User: A tryptophan sits among acidic and oily residues at a site on an EF-hand domain-containing protein from Autobranchia. What suits a nanobody there?

Target: MGNQSSKKQINPKTIADLRSHIDVEFSKDEIQDWYKDFRQYLRHGETELDKTAFIKVYNSLFYGDASEFAEQVFRTFDHNGNNSVDFKEFILGLCLSGSENAEKKIKWAFNMYDIDQDGYITTEEMTHILKAICKMTGSKIPHEFNSPEDMTEKIFKILDKNSDNRISQQEFIEGADKVQILVDILQCNPDS

Starting nanobody: QVQLVESGGGLVQAGGSLKVSCAASGRGVGQFRMAWFRQAPGKEREFVSGISSSGSTYYADSVKGRFTISRDNTKNTVSLQMDSLKPEDTAVYYCAAVSPFRLHYRKASSIDYWGQGTQVTVSS

The two are predicted to dock like this:
């Protein structure tokens, strides 16, 4: 019986669908080349990227331990919550996380910090993400903050208007210009 | 942190050939997508050629058939062989690198790492 997962080429229908959903011009050949790279990340015999394989890719690129940060990125790519990222989800996730569109980037940042997806960021959730970044990159917290906890406290004073120790998506979006560093730190590429 | 160092620029007559090279260093650079951009005086940096981690190559229309990009992952080098050079190819050539988490490497705004550049001058 033929196995679609062993193909070196992604079918043209999937390419067309991807091109219709992304806000970036990619040629059909570029999508095929991305598929070739995606296949290299897969565990033997798999057609989709599981959490373990996703974390392995992140750990190959950073000197620190990227496991906790990569787990949260994986969560934002895994739209249907099945603990697996197919090629379409992978490309769409990269489009969102690296978007030049400020609104999309801010919304993805909120999604990253809102670990339990309840529509609010708690101090624990924000601190967790900031600590995960430090573990991966070796202390990328800006020098005006003493720790991930200190940064969290100061950000909440800016954004948490009703003082309920949580930040709604609306508060995050409305205050994003005052806390741009919170969005930028998620890019994890220190020279950009 | 990734570092990129270009070499091989110089002066060449129109119709001639030149090879520029980029030495890359840093964790995971073999997985990065690599590119050459160029900047002529008074112009924006423009994409010239790119190569994926798996070796797939791309070219700007203005250089197709004349330029060849290649990479050697054992030496972590990326090279651009430039043949049939024209005065319009005169520019500073920049090596560029993008981590595997970036979709774009044909836009200067999407590049994570840049080299210092090497001058290529094509005389008429």
């Amino acid at each position: 019986m033929g196995n679609q997962s062993s193909k070196k080429q992604i079918n043209p229908k999937t390419i067309a669908d991807l091109r219709s959903h992304i806000d970036v011009e990619f040629s059909k050949d570029e999508i095929q080349d991305w598929y070739k790279d995606f296949r290299q990340y897969l565990r033997h015999g798999e057609t989709e990227l599981d959490k373990t394989a996703f974390i392995k890719v992140y750990n190959s690129l950073f000197y620190g331990d990227a496991s906790e940060f990569a787990e949260q990125v994986f969560r934002t790519f895994d739209h249907n919550g099945n603990n697996s990222v197919d090629f379409k989800e992978f490309i769409l996730g990269l489009c969102l996380s690296g978007s030049e569109n400020a609104e999309k980037k801010i919304k993805w940042a909120f999604n990253m910090y809102d670990i339990d997806q309840d529509g609010y960021i708690t101090t624990e959730e924000m601190t967790h993400i900031l600590k995960a970044i430090c573990k991966m990159t070796g202390s990328k917290i800006p020098h005006e903050f003493n720790s991930p906890e200190d940064m969290t406290e100061k950000i909440f004073k800016i954004l948490d208007k009703n003082s309920d120790n949580r930040i709604s998506q609306q508060e995050f979006i409305e205050g994003a210009d005052k806390v741009q560093i919170l969005v930028d730190i998620l890019q994890c590429n220190p020279d950009s | 942190q990734v570092q990129l160092v270009e070499s091989g620029g110089g002066l060449v007559q129109a119709g001639g050939s030149l090879k520029v090279s980029c030495a890359a260093s840093g964790r995971g650079v073999g997985q990065f997508r690599m590119a050459w951009f160029r900047q002529a005086p008074g112009k924006e940096r423009e994409f010239v050629s790119g190569i994926s981690s798996s070796g797939s190559t791309y070219y700007a229309d203005s250089v197709k058939g004349r330029f060849t990009i290649s990479r050697d992952n054992t030496k972590n080098t990326v090279s651009l062989q430039m043949d049939s050079l024209k005065p319009e190819d005169t520019a500073v050539y920049y090596c560029a690198a993008v981590s595997p988490f970036r979709l774009h490497y044909r836009k200067a705004s999407s590049i994570d790492y840049w080299g210092q550049g090497t001058q290529v001058t094509v005389s008429s």

Reply: All structures and outcomes here are computed, with no experimental confirmation. The tryptophan is target W34, and numbering is sequential along each chain, not by antibody convention. Each nanobody mutant is compared with the baseline, the best design so far.

User: Binder H104, in CDR3, rests against target V24 and F26. Would H104G strengthen predicted binding?

Reply: No, it stays about the same, so the baseline stands. Glycine only grazes target F26, suggesting the ring is dispensable here.

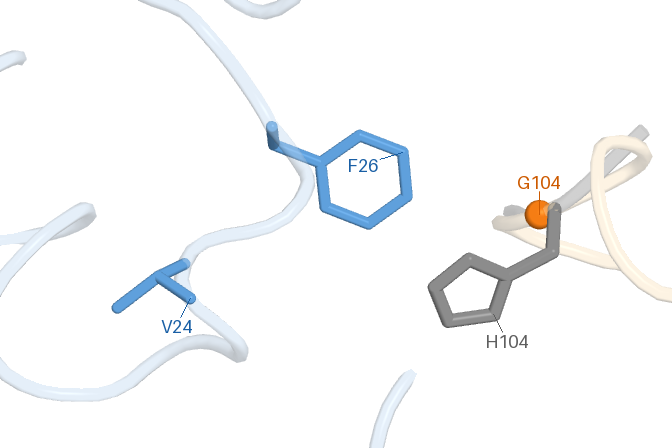
H104G beside target V24 and F26, with the old side chain gray, the new residue orange and the target blue. Here and below, any dashes link polar atoms that lie close in one sampled model; the discussion ignores those that don't recur across predictions.

User: Binder R33, in CDR1, touches target W34 and forms a salt bridge with D37. Binder S54, in CDR2, touches target K36 and hydrogen-bonds to D37. Does R33G with S54R leave binding unchanged?

Reply: No, predicted binding drops sharply, and no reliable pose emerges. Losing both partners of target D37 may be responsible, but neither substitution is isolated.

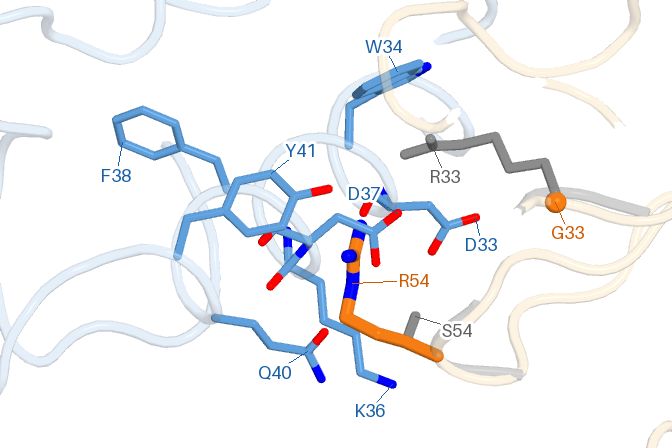
R33G and S54R laid onto the earlier pose, near target W34, K36 and D37.

User: Binder P100, in CDR3, touches target L61. Does P100R enhance affinity over the baseline?

Reply: No, predicted affinity is greatly diminished. The mutant cannot be placed with confidence; perhaps a long, charged side chain suits this oily spot poorly, or the loop needs proline's rigidity.

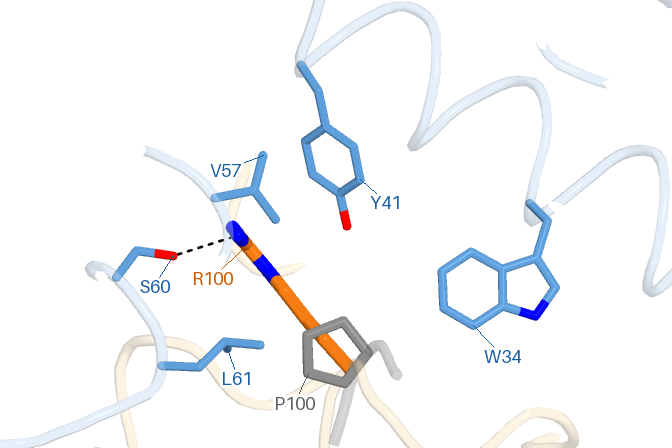
P100R near target W34, Y41, V57 and L61.

User: In CDR3, binder L103 nestles among target F26, W34, I91, L94 and C95, while binder R106 pairs with target E30. Is L103P with R106K harmful or helpful?

Reply: Roughly neutral in the prediction, and not kept. Proline meets target F26, L94 and G98, and lysine retains the salt bridge, so both roles seem preserved.

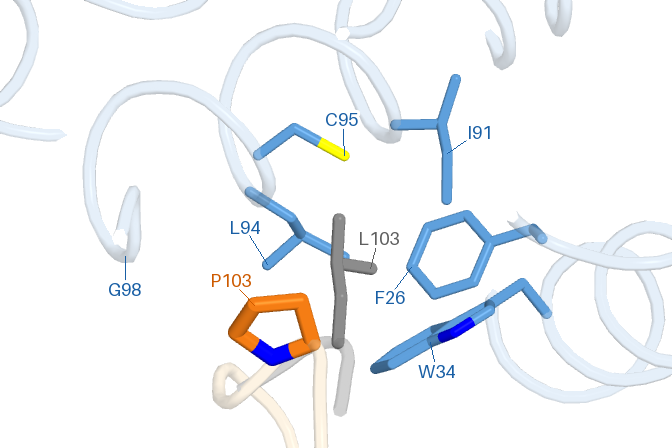
L103P among target F26, W34, L94 and G98.

User: Binder G28, in CDR1, grazes target S60 and L61, and binder R33 contacts target W34 and D37. Up, down or flat: how does G28H with R33K affect predicted binding?

Reply: Down. Histidine hydrogen-bonds to the backbone of target S60, while lysine keeps target W34 but loses the D37 bridge. Charge alone may not replace arginine's reach, though histidine could share the blame.

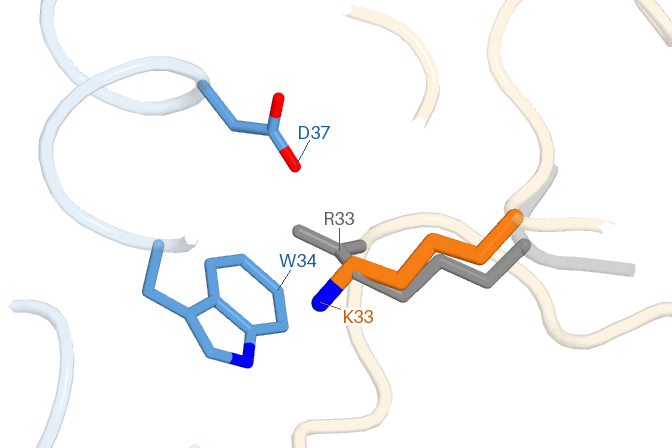
R33K beside target W34 and D37.

User: Binder R33 and R106 pair with target D37 and E30, respectively. Would R33F with R106Y strengthen binding?

Reply: No, it is predicted to weaken. Phenylalanine finds no lasting contact, and tyrosine only brushes target F26 and E30. Removing two positive charges facing an acidic helix is a plausible cause.

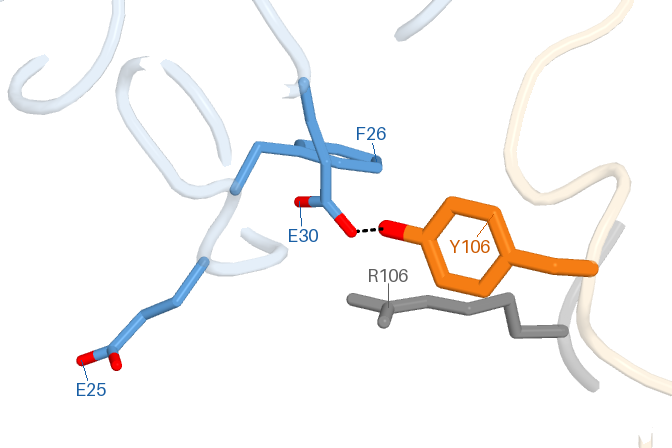
R106Y near target E25, F26 and E30.

User: Binder R33 pairs with target D37, and binder L103 covers the target's oily patch around F26 and L94. Does R33Q with L103A leave binding unchanged?

Reply: No, computed binding falls steeply, with no dependable pose. Glutamine lacks the charge and alanine offers little hydrophobic surface; either loss could matter.

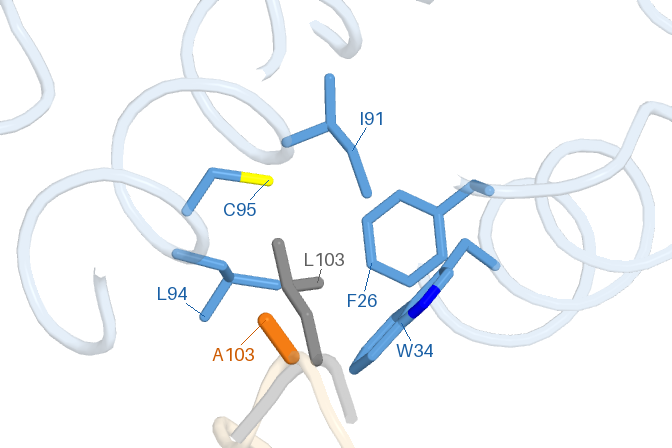
L103A among target F26, W34, I91, L94 and C95.

User: Binder Q31, in CDR1, hydrogen-bonds to target S60 and touches L61, while binder R33 engages target W34 and D37. Does Q31L with R33F enhance affinity?

Reply: No, predicted affinity is comparable, and the baseline stays. Leucine keeps the target L61 contact, while phenylalanine has no stable partner. The substitutions could be individually neutral or could cancel.

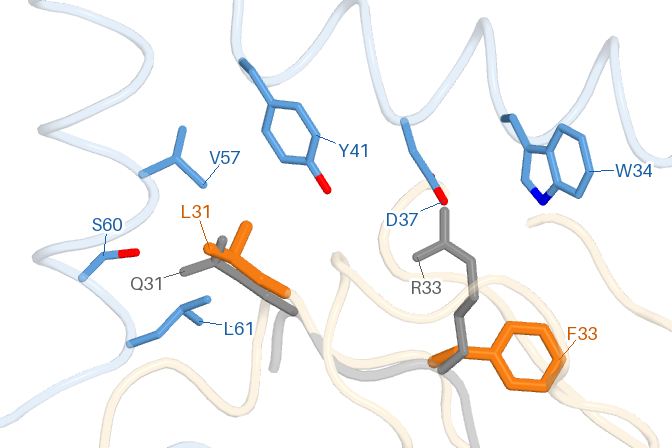
Q31L and R33F near target W34, D37, S60 and L61.

User: Binder P100 leans on target L61. Is P100Y harmful or helpful?

Reply: Harmful, by the prediction. Tyrosine reaches target W34, Y41, V57 and F90, but binder R27 loses contacts with target N59, S60 and L61. Like arginine here, tyrosine may disturb the fit through bulk or lost rigidity.

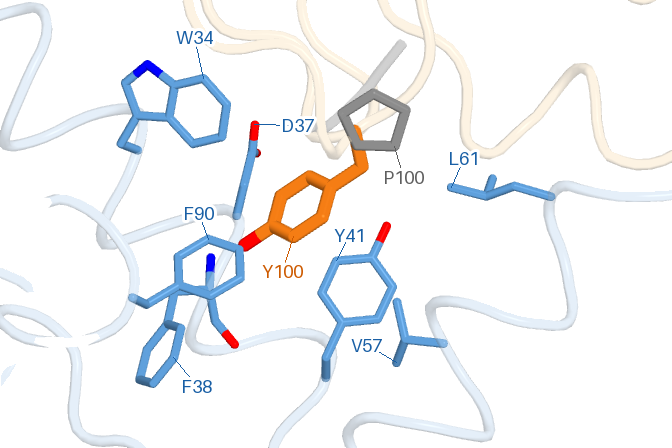
P100Y among target W34, Y41, V57 and F90.

User: Binder R33 meets target W34 and D37, and binder H104 meets target V24 and F26. Up, down or flat for R33F with H104G?

Reply: Predicted binding goes far down, leaving no trustworthy pose. H104G alone is neutral, which points to R33F or the combination.

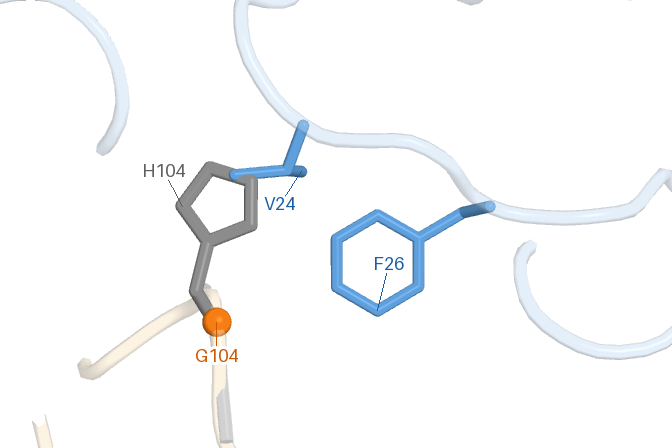
H104G beside target V24 and F26.

User: Binder Q31 contacts target S60 and L61. Would Q31L alone strengthen binding?

Reply: Yes, predicted binding strengthens, and this mutant becomes the baseline. Leucine gives up the hydrogen bond but stays against target L61, and binder G28 gains a backbone hydrogen bond with target S60. An oily neighbor probably suits target L61 better. This also suggests R33F cancels a gain when the two are paired.

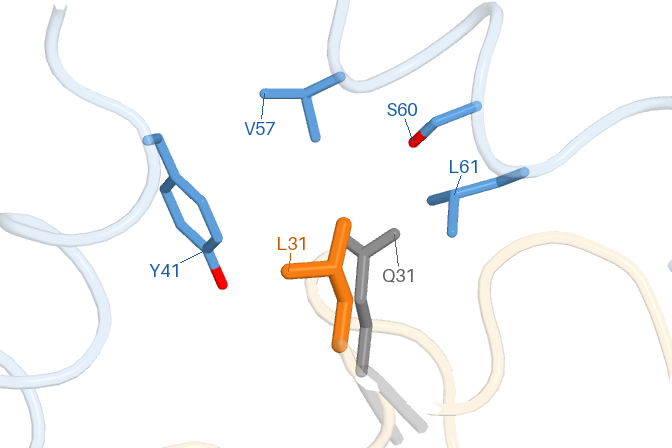
Q31L near target V57, S60 and L61.

User: Binder S56, in CDR2, hydrogen-bonds to target D33, and binder L103 occupies the oily patch. Does adding S56L with L103Y leave binding unchanged?

Reply: No, modelled binding goes down. Leucine touches target D33 without the hydrogen bond, and tyrosine gains target V24 but loses W34 and I91. Grease beside an acid, or excess bulk in the patch, could explain it.

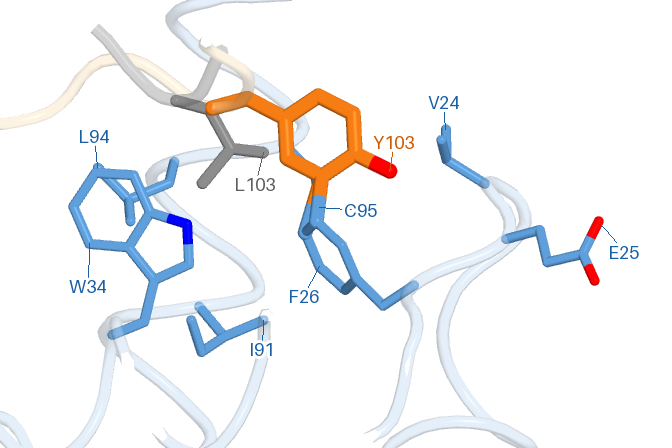
L103Y among target V24, F26, W34, I91 and L94.

User: Binder R27, in CDR1, hydrogen-bonds to the target backbone at N59 and F62 and lies against L61, F62 and Y63. Does R27N enhance affinity?

Reply: No, expected affinity is comparable, so it is not kept. Asparagine still touches target L61 and Y63. The contacts do not explain why losing the hydrogen bonds costs so little.

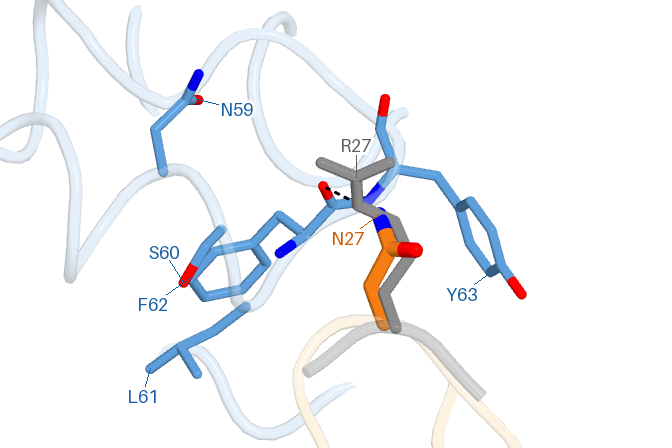
R27N beside target N59, L61, F62 and Y63.

User: Binder G28 shares a backbone hydrogen bond with target S60, and binder R33 contacts target W34 and D37. Is G28P with R33Y harmful or helpful?

Reply: Very harmful, as modelled. Proline makes no persistent contact, and tyrosine hydrogen-bonds to target D37 but leaves W34. A constrained backbone and the missing charge may both contribute.

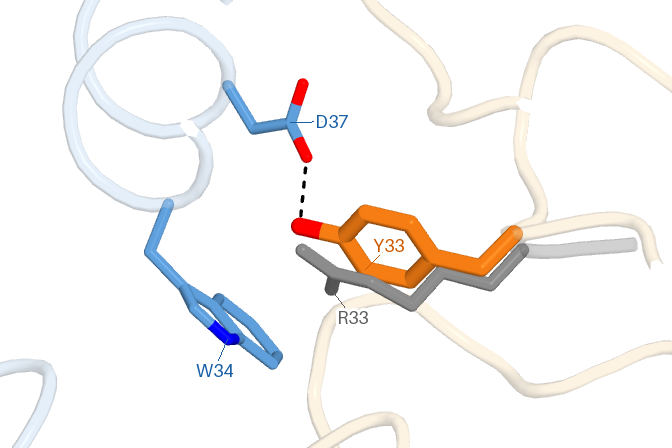
R33Y beside target W34 and D37.

User: Binder F101, in CDR3, sits among target V57, Y58, L61 and L94, while binder R33 pairs with target D37. Up, down or flat for R33Y with F101Y?

Reply: Far down, in the prediction. Binder Y33 has no consistent partner, and binder Y101 trades target L94 for F90. The lost salt bridge or a hydroxyl in oily surroundings could be responsible.

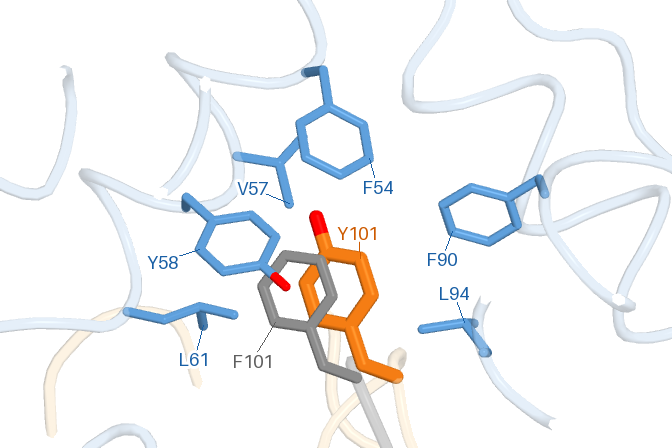
F101Y among target V57, Y58, L61, F90 and L94.

User: Binder S99, in CDR3, just brushes target L61, and binder L103 contacts target F26, W34, I91, L94 and C95. Would S99L with L103P strengthen binding?

Reply: Yes, predicted binding strengthens, and both are kept. Leucine spans target L61, N189 and P190, while binder L31 and F32 let go of target L61. Proline meets target F26, L94 and G98, and its backbone hydrogen-bonds to W34. Added hydrophobic contact and a stiffer loop may cooperate; neither substitution appears alone.

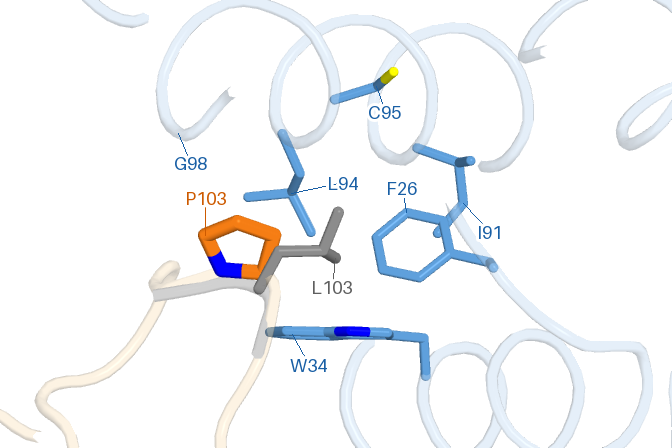
L103P among target F26, W34, L94 and G98.

User: Which design is best overall?

Reply: The one carrying Q31L, S99L and L103P, predicted to bind far better than the start, with a confidently modelled interface.

Final nanobody: QVQLVESGGGLVQAGGSLKVSCAASGRGVGLFRMAWFRQAPGKEREFVSGISSSGSTYYADSVKGRFTISRDNTKNTVSLQMDSLKPEDTAVYYCAAVLPFRPHYRKASSIDYWGQGTQVTVSS

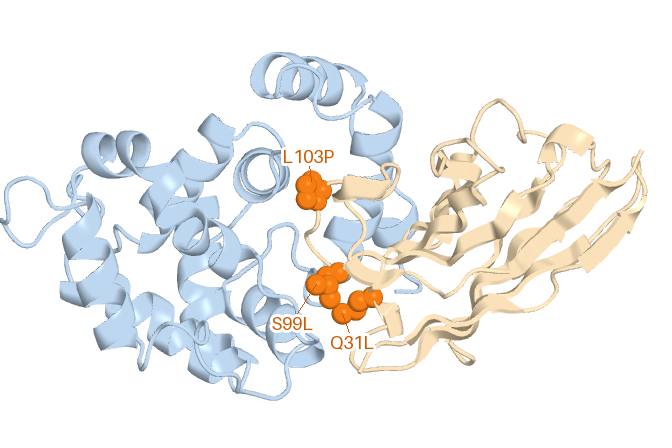
The final complex, with the target pale blue, the binder pale orange and side chains that differ from the start as orange spheres.

User: What does this target want from a binder?

Reply: The predictions favor a hydrophobic CDR3 bordered by positive and polar groups. Binder L99 and P100 cover target L61, binder F101 sits among target Y41, F54, V57, Y58 and F90, and proline or leucine at binder 103 meets target F26 and L94. Leucine is also favored at binder 31, although its direct contact is absent from the final complex.

Along the target's acidic helix, they favor binder R33 against target W34 and D37, a positive residue at binder 106, and small hydrogen-bonding serines in CDR2. Binder 27 and 104 each tolerate a smaller residue.

They disfavor large replacements for binder P100 and, more tentatively, alanine or tyrosine at 103, tyrosine at 101 and replacing G28, all seen only in pairs. Replacing binder R33 is the most recurrent warning: it always comes with another substitution, but all except one of those mutants are predicted to bind worse.